Biochemist: How does an antibody hold a largely helical patch where charged side chains, costly to strip of water, sit among apolar ones? That is the problem posed by this DUF1330 domain-containing protein from Rhodobacterales.

The target sequence is: MTAYAMVTITVTDPDKLAAYREVAGPAMAKHGVSPLAVSGDAQVIEGNGAAPNVTVILQFENREAALGWINDPEIAEVHKMRQAAGDSRIVLM

The starting antibody Fv is: VH: EVQLVESGGGLVQPGGSLRLSCAASGFTFSNKLMNWVRQAPGKGLEWVSWIIHDGTLIYYADSVKGRFTISRDNAKNSLSLQMNSLRDEDTAVYYCARLVVNRSSDPKGVWGQGTTVTVSS VL: DIQMTQSPSSVSASVGDRVTITCRASQGVYEDLAWYQQKPGKAPKFLIYAIDLLASGVPSRFSGSGSGTDFTLTISSLQPEDFATYYCLQGWGFPYTFGGGTKVEIK

Predicted complex (target, then binder):
């Protein structure tokens, strides 16, 4: 069953975000991850608080692929680069 | 001003070794992903390897995996490619490069002029 | 590996012609698609990244388009300095792969 995740990043270090973006594609491709939507322009339409700087909807073949991607030791440094760029949150739906 | 200069190419017999070097200047080398790309005579471009800014993540093309080792020295602004067990099909011009493919805040792609490796018996 | 099939392999054209080069990926590469120009005896030169963004200093007669697996480089009015070989590059899947190249030569 196709799985999805919501990603939000509140960016604290834009240079680290740029570095992460250079390697994010190959890491996603290894696990069949598809970025369905990407925005740097999110607007809050309900609720309190500021919008995150970056929002992403990811698609996976299934939940196992999502867990394989986030837990793969070969690309752990890619995930660390994302986390160093800011407050990164990923919610698997 | 932004420059990449390769060196270390030459003639070598099959089974031999060479070490290529790439000197970088005009940009902050220590935070850039770096690539080696090669081009055999009369052929297209073939990606060889890349290394992320701190060296903790490295990938190789299948054709060179196990024989070539990419490395970097950020204190000296240098990129290296150690090539062992060379074969005739490794004959090519070797380029070091900053490849830009997707959106970036500083999209400066740059290639060196290349260094020629000839593997001949 | 993601295979990049580039066509045509060569094209003969005159100055002022519109030239279109295509690149097809064996699977989706999203925005991770670039174009490079190479003249004989020279290193490749960066033209386009992220499908359609021109590198600094690249003339506006060059444009990129496409999505998914199908991508196009267009030269709207060919100039003498544009006779070269053009390569697409995908950077989504590992290993990175180039198209086979398209030689644009004078008719």
């Amino acid at each position: 069953m196709t799985a999805y995740a919501m990603v939000t990043i509140t960016v604290t270090d834009p240079d680290k975000l740029a570095a992460y973006r250079e390697v994010a594609g190959p890491a996603m491709a290894k696990h069949g991850v598809s970025p369905l939507a990407v925005s740097g322009d999110a607007q809050v339409i309900e609720g309190n608080g500021a919008a995150p700087n970056v929002t992403v909807i990811l698609q996976f073949e299934n939940r196992e692929a999502a867990l394989g991607w986030i837990n793969d030791p070969e690309i752990a440094e890619v995930h660390k680069m994302r986390q160093a760029a800011g407050d990164s949150r990923i919610v698997l739906m | 001003e932004v420059q990449l200069v390769e060196s270390g190419g030459g003639l070598v017999q099959p089974g031999g070794s060479l070490r290529l070097s790439c000197a970088a200047s005009g940009f902050t080398f220590s935070n850039k992903l770096m690539n080696w790309v090669r081009q055999a005579p009369g052929k297209g471009l073939e990606w060889v390897s890349w290394i992320i800014h701190d060296g903790t993540l490295i990938y190789y093309a299948d054709s060179v995996k196990g024989r070539f080792t990419i490395s970097r020295d950020n204190a000296k602004n240098s990129l290296s490619l150690q090539m062992n067990s060379l074969r005739d099909e490794d004959t090519a011009v070797y380029y070091c490069a900053r490849l830009v493919v997707n959106r970036s805040s500083d999209p400066k792609g740059v290639w060196g002029q290349g260094t020629t490796v000839t593997v001949s018996s | 590996d993601i295979q990049m099939t580039q066509s045509p392999s060569s094209v003969s054209a005159s100055v002022g012609d519109r030239v279109t080069i295509t690149c097809r990926a064996s699977q989706g590469v999203y925005e991770d698609l670039a174009w490079y120009q190479q003249k004989p005896g020279k290193a490749p030169k960066f033209l386009i990244y992220a499908i359609d963004l021109l590198a600094s200093g690249v003339p506006s007669r060059f444009s990129g388009s496409g999505s998914g697996t199908d991508f196009t480089l267009t030269i709207s009015s060919l100039q003498p300095e544009d006779f070269a070989t053009y390569y697409c590059l995908q950077g989504w899947g590992f290993p990175y792969t180039f198209g086979g190249g398209t030689k644009v030569e004078i008719k």

Structural biologist: Every structure and outcome here comes from prediction, with no measurement of binding. Numbering runs sequentially along each chain. I call antibody residues heavy or light, and all others belong to the target. Each step is compared with the reference, the best design up to that point.

Biochemist: Is heavy L57I/Y59R, in CDR-H2, a gain or a loss for binding?

Structural biologist: A predicted loss. It moves an aliphatic branch and trades an aromatic ring for a positive charge. Neither the start nor this variant is placed reliably on the target, so contacts cannot tell us why.

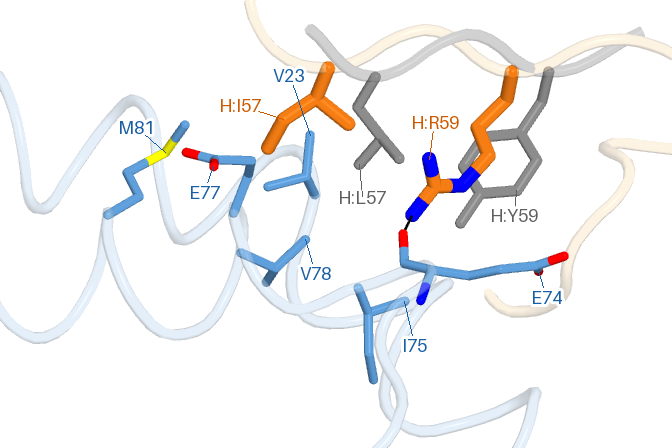
Heavy L57I/Y59R, with old side chains gray, new ones orange, and target residues including Val23, Glu77, Val78 and Met81 blue. Throughout, dashed lines are the polar contacts of just the one model drawn; the description keeps to bonds found in a majority of the models.

Biochemist: How does heavy H53S with light L53I alter the interaction?

Structural biologist: The modelled interaction is diminished. CDR-H2 exchanges an imidazole for a small hydroxyl group, and CDR-L2 exchanges leucine for its isomer. The docking stays uncertain, and neither substitution can be singled out.

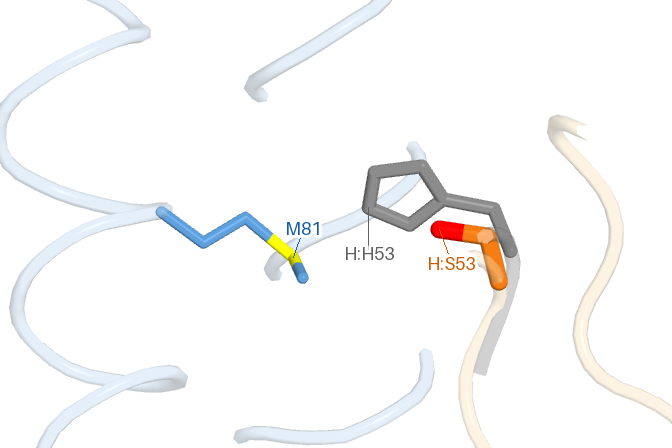
Heavy H53S beside target Met81.

Biochemist: Should I prioritize heavy S105D?

Structural biologist: No, predicted binding falls. It adds a negative charge to CDR-H3, but without a dependable pose I cannot say what that charge meets.

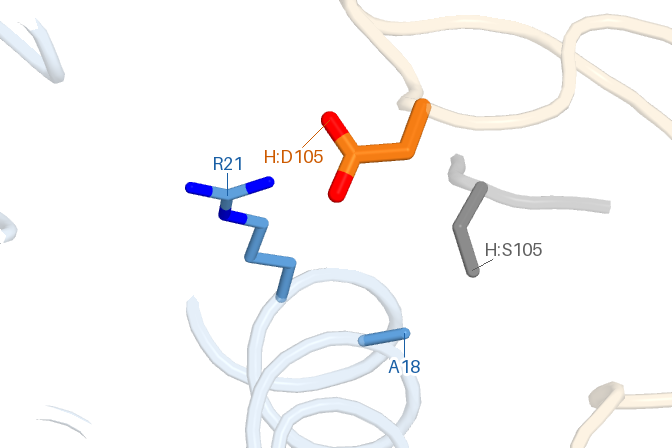
Heavy S105D with target Ala18 and Arg21.

Biochemist: Does heavy L33P/L57D weaken or strengthen the grip?

Structural biologist: It is expected to weaken it. Proline restricts the CDR-H1 backbone and removes an amide hydrogen, while aspartate puts charge in place of a CDR-H2 hydrocarbon. Either could be costly, but the complex is too uncertain to decide.

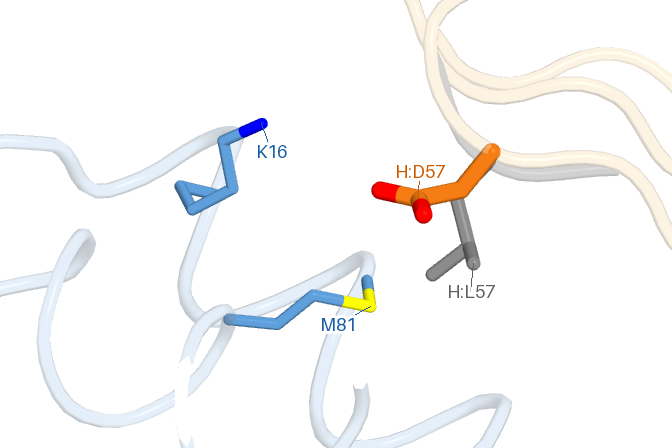
Heavy L57D with target Lys16 and Met81, the old binder laid onto the new pose.

Biochemist: Is heavy L33Y with light W92H a gain or a loss?

Structural biologist: Seemingly a loss, as computed. CDR-H1 acquires a phenol, and the indole in CDR-L3 shrinks to a more polar ring. Again there are no trustworthy contacts to interpret.

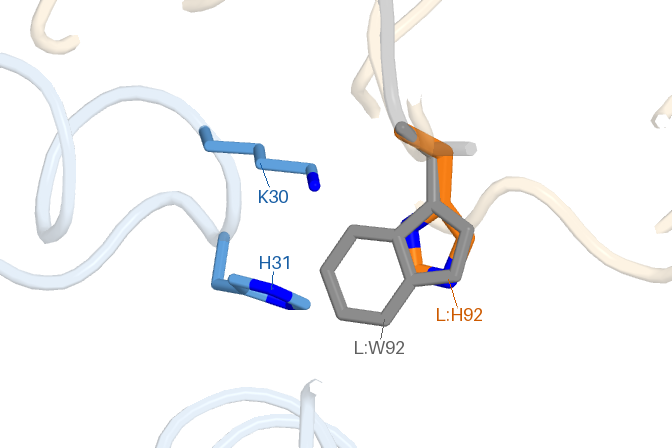
Light W92H with target Lys30 and His31, the old binder superposed on the new pose.

Biochemist: What does light G91Y/W92N do to the interaction?

Structural biologist: It diminishes it in the prediction. CDR-L3 gains bulk at a flexible glycine and loses a large ring next door. That might reshape the loop, though no settled pose supports the idea.

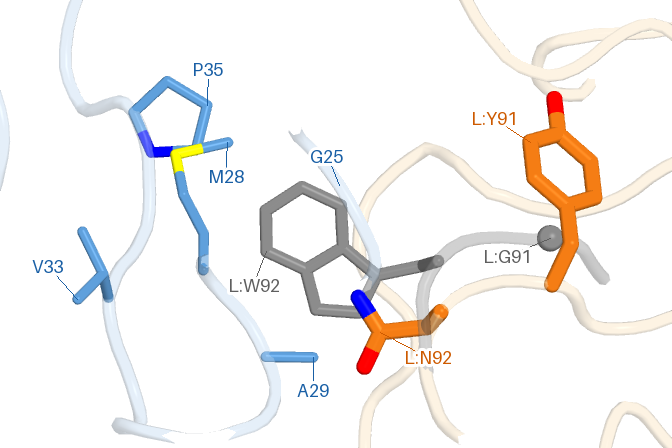
Light G91Y/W92N with target Gly25, Met28, Ala29, Val33 and Pro35.

Biochemist: Would you prioritize heavy L57D alone?

Structural biologist: No, computed binding falls. The aspartate is therefore unfavorable even without the proline, although the antibody's placement remains unresolved.

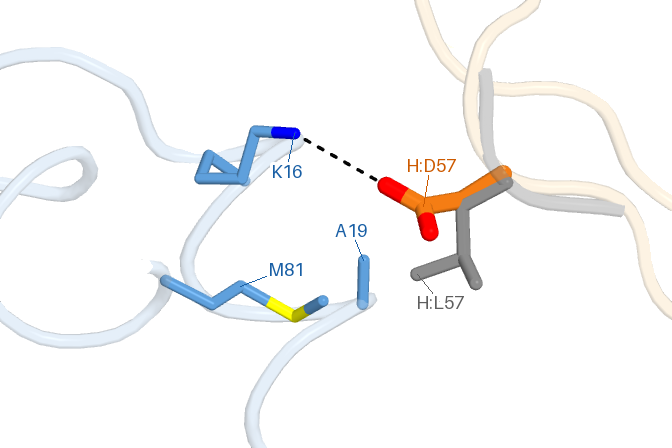
Heavy L57D with target Lys16, Ala19 and Met81, the old binder overlaid on the new pose.

Biochemist: Does heavy L57N tighten or loosen the grip?

Structural biologist: It loosens the predicted grip. Asparagine is neutral, so charge alone is unlikely to explain the aspartate result. Both are polar, and isoleucine was also in a losing pair, so leucine's greasiness and perhaps its shape may matter. With no firm pose that is only an inference. The start remains the reference.

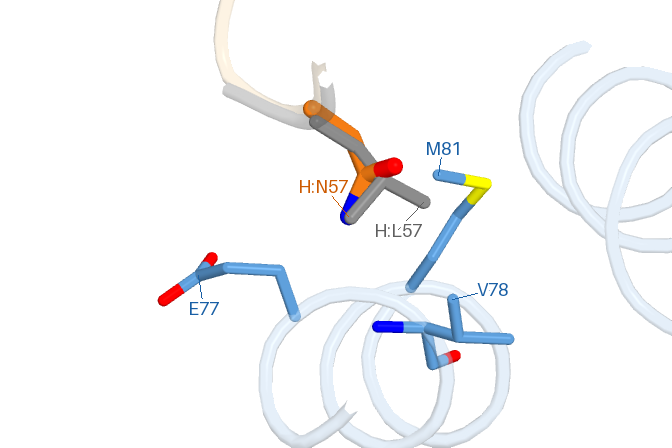
Heavy L57N with target Glu77, Val78 and Met81, the old binder laid onto the new pose.

Biochemist: Is light Y30F a gain or a loss?

Structural biologist: A predicted gain, and it becomes the reference. There is now an interpretable pose, with light Phe30 in CDR-L1 resting against target Pro35. Aromatic faces pair well with proline rings. Only a hydroxyl is removed, which suggests this spot prefers an apolar ring, though I have no reliable tyrosine contacts for comparison.

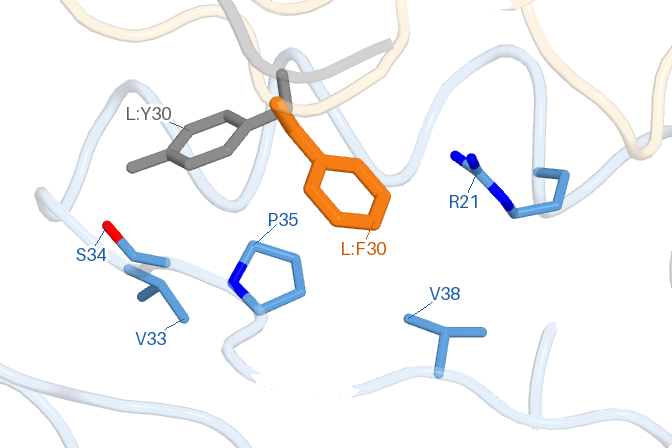
Light Y30F with target Arg21, Val33, Ser34, Pro35 and Val38.

Biochemist: How does heavy S104G with light D32Y alter the interaction?

Structural biologist: The modelled interaction is enhanced, and both are carried forward. Heavy position 104, in CDR-H3, only grazes Ala18 and Arg21 before and after. In CDR-L1, light Asp32 gives up a salt bridge to Arg21, and the tyrosine lies against Gly25. Glycine leaves a helix's backbone exposed, offering room for a ring.

Elsewhere, heavy Arg98 gains a salt bridge to Glu22, and light Phe30 reaches Ser34. Light Tyr96 exchanges a hydrogen bond to the Glu22 backbone for contact with Pro26. The new arrangement apparently outweighs the losses, but I cannot divide the credit between the substitutions.

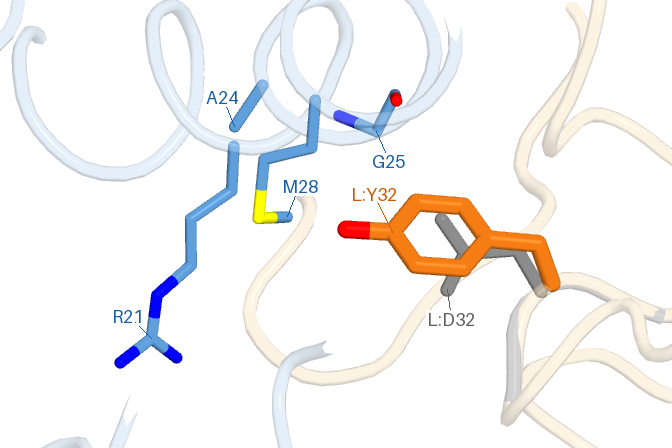
Light D32Y with target Arg21, Ala24, Gly25 and Met28.

Biochemist: Should I prioritize light F94T?

Structural biologist: Yes, predicted binding rises, and it joins the reference. Both phenylalanine and threonine at this CDR-L3 position sit against Pro26, but with threonine present heavy Trp50 meets that proline too. The smaller side chain may let the two chains close around it.

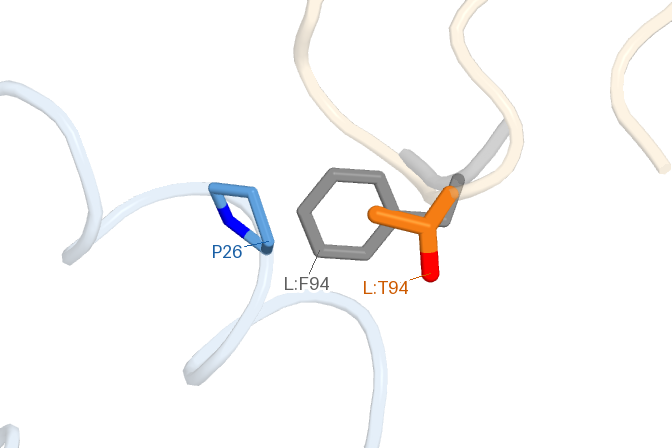
Light F94T beside target Pro26.

Biochemist: Does heavy H53L weaken or strengthen the grip?

Structural biologist: Neither, the computed grip is essentially unchanged. The histidine leans on Met81. Leucine keeps that contact and adds Ala19, while heavy Ile52 also reaches Met81. The extra packing brings no evident advantage, so the reference keeps histidine.

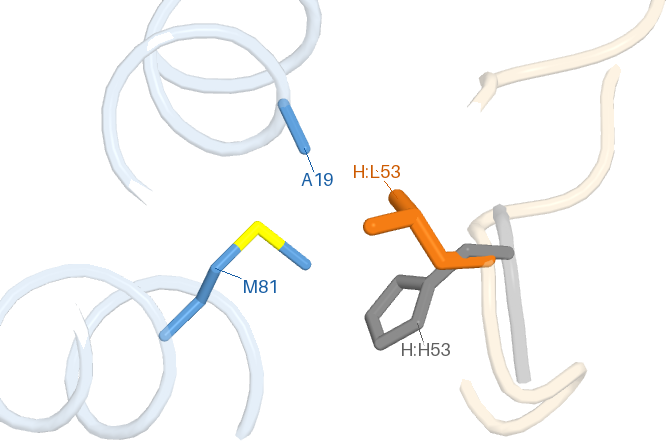
Heavy H53L with target Ala19 and Met81.

Biochemist: Is heavy N102W a gain or a loss?

Structural biologist: A loss, by prediction. Heavy Asn102 in CDR-H3 hydrogen-bonds to the Arg21 backbone, whereas tryptophan merely brushes that residue. The bond from the heavy Leu33 backbone to Glu22 also goes, as does the packing of light Trp92 on Ala29 and light Thr94 on Pro26.

Heavy Asn31, heavy Lys32 and heavy His53 pick up Ala19, Glu22 and Glu77, respectively. I infer that the bulky ring shifts the fit, and that these additions do not repay the lost bonds and packing.

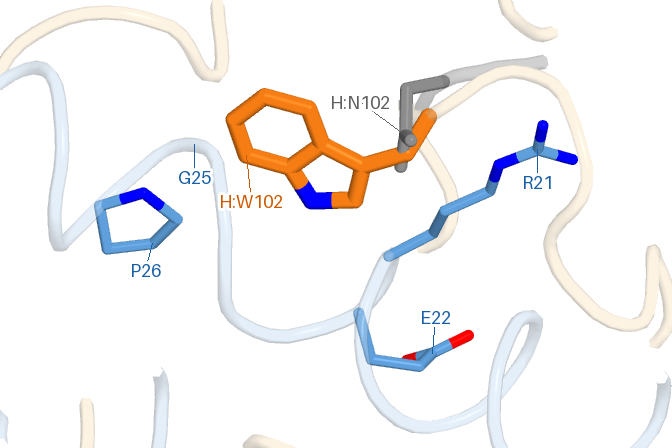
Heavy N102W with target Arg21, Glu22, Gly25 and Pro26.

Biochemist: How does heavy S105N with light W92Y change the interaction?

Structural biologist: The predicted interaction is diminished. Light Trp92 spans Gly25, Met28, Ala29 and Pro35. Tyrosine retains Gly25 and Ala29 and hydrogen-bonds to the Val33 backbone, but lets go of Met28 and Pro35, although light Tyr32 takes up Met28. Heavy Ser105 skims Ala18, Arg21 and Glu22, and asparagine skims only Ala18. Losing the indole's breadth is a plausible cause, but the pair does not isolate it.

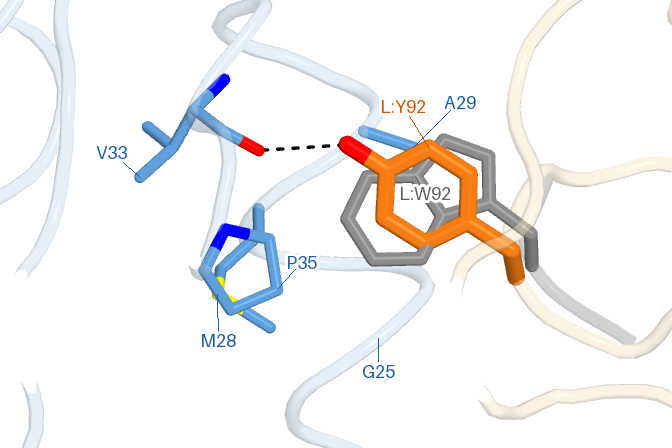
Light W92Y with target Gly25, Met28, Ala29, Val33 and Pro35.

Biochemist: Should I prioritize heavy I52N with light Y96V?

Structural biologist: Yes, expected binding rises, and both enter the reference. Each position actually touches the target less. Heavy Ile52 in CDR-H2 presses on Val23, while asparagine only grazes Val23 and Met81. Light Tyr96 in CDR-L3 by now just brushes Glu22 and Pro26, and valine makes no lasting contact.

The gains appear elsewhere: heavy His53 meets Ala19, and heavy Leu57 settles against Val23 and Glu77. Together the substitutions may let CDR-H2 seat more closely, though their separate shares are unknown.

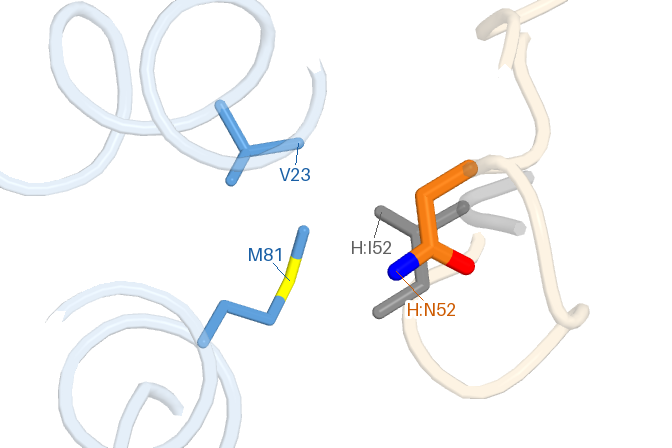
Heavy I52N with target Val23 and Met81.

Biochemist: Does heavy N31D with light W92Y weaken or strengthen the grip?

Structural biologist: It weakens the modelled grip. Heavy Asn31 in CDR-H1 lightly touches Asp15, Ala19 and Glu22, and aspartate there brings a negative charge close to Asp15, probably causing repulsion. Light Tyr92 again bonds to the Val33 backbone. This time it keeps Met28, which light Tyr32 also contacts, but it still loses Pro35. Both variants with this tyrosine thus lose the same contact, though each carries another substitution that could contribute.

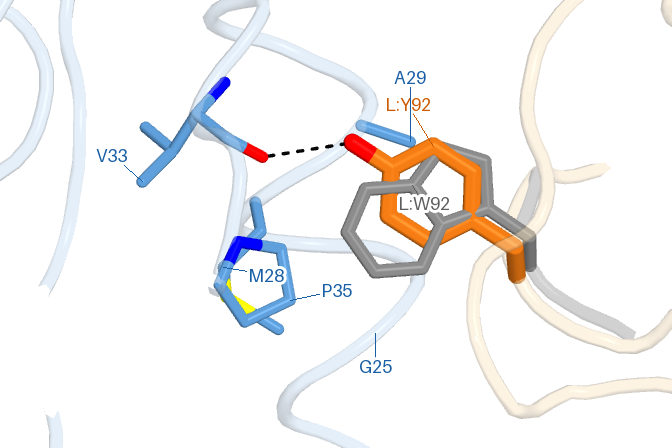
Light W92Y among target Gly25, Met28, Ala29, Val33 and Pro35.

Biochemist: Is heavy T56S with light L53I a gain or a loss?

Structural biologist: A wash in the prediction, so the reference stands. Threonine and serine in CDR-H2 both rest against Glu77, suggesting that the methyl group is dispensable. Light position 53 has no persistent target contact with either side chain.

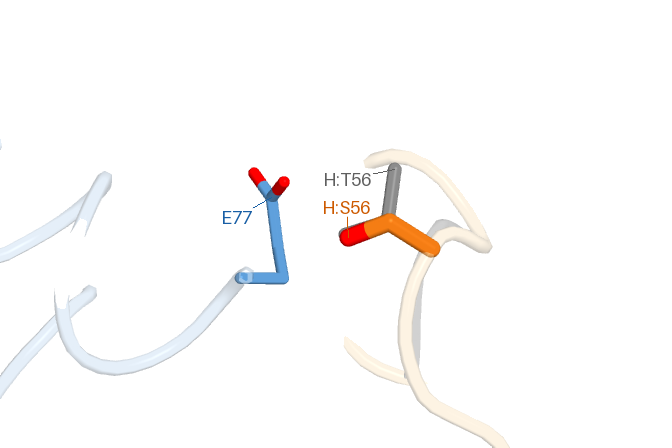
Heavy T56S beside target Glu77.

Biochemist: Which design ranks best overall?

Structural biologist: The one carrying heavy I52N/S104G and light Y30F/D32Y/F94T/Y96V. It ranks far above the start and its interface is confidently predicted, although whether it really binds is unknown.

Its sequence is: VH: EVQLVESGGGLVQPGGSLRLSCAASGFTFSNKLMNWVRQAPGKGLEWVSWINHDGTLIYYADSVKGRFTISRDNAKNSLSLQMNSLRDEDTAVYYCARLVVNRGSDPKGVWGQGTTVTVSS VL: DIQMTQSPSSVSASVGDRVTITCRASQGVFEYLAWYQQKPGKAPKFLIYAIDLLASGVPSRFSGSGSGTDFTLTISSLQPEDFATYYCLQGWGTPVTFGGGTKVEIK

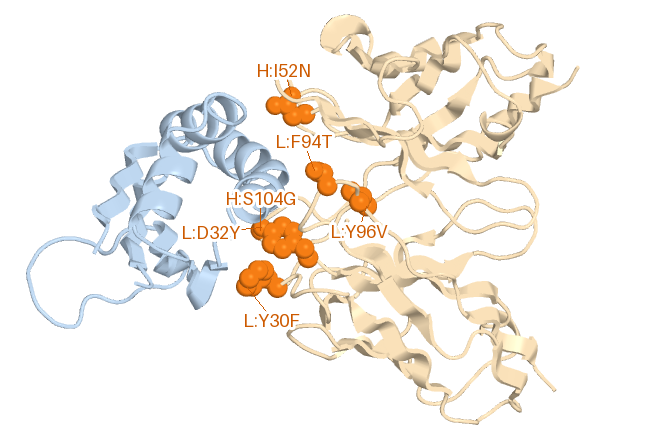
The whole final complex, with the target pale blue, the binder pale orange, and side chains that differ from the start as orange spheres.

Biochemist: What does this target want from a binder?

Structural biologist: The predictions favor a few polar anchors flanked by close packing. Target Glu22 takes a salt bridge from heavy Arg98 and a hydrogen bond from the backbone of heavy Leu33, while the compact amide residue heavy Asn102 bonds to the Arg21 backbone.

On the light chain, they favor rings over the small and apolar target residues: light Phe30 on Ser34 and Pro35, light Tyr32 on Gly25, and the broad light Trp92 across Gly25, Met28, Ala29 and Pro35. A smaller residue, light Thr94, shares Pro26 with heavy Trp50, which also covers Val23. Aliphatic heavy Leu57 lies over Val23, Glu77 and Val78. Heavy position 53 accepts histidine or leucine against Ala19 and Met81, and heavy position 56 appears to accept threonine or serine against Glu77.

The predictions argue against aspartate or asparagine at heavy 57, tryptophan at heavy 102, tyrosine at light 30 and phenylalanine at light 94. Less firmly, because the evidence comes from paired substitutions, they discourage shrinking light Trp92 or placing an acid near target Asp15, and they favor modest side chains at heavy 52 and light 96 that may leave their neighbors room to pack.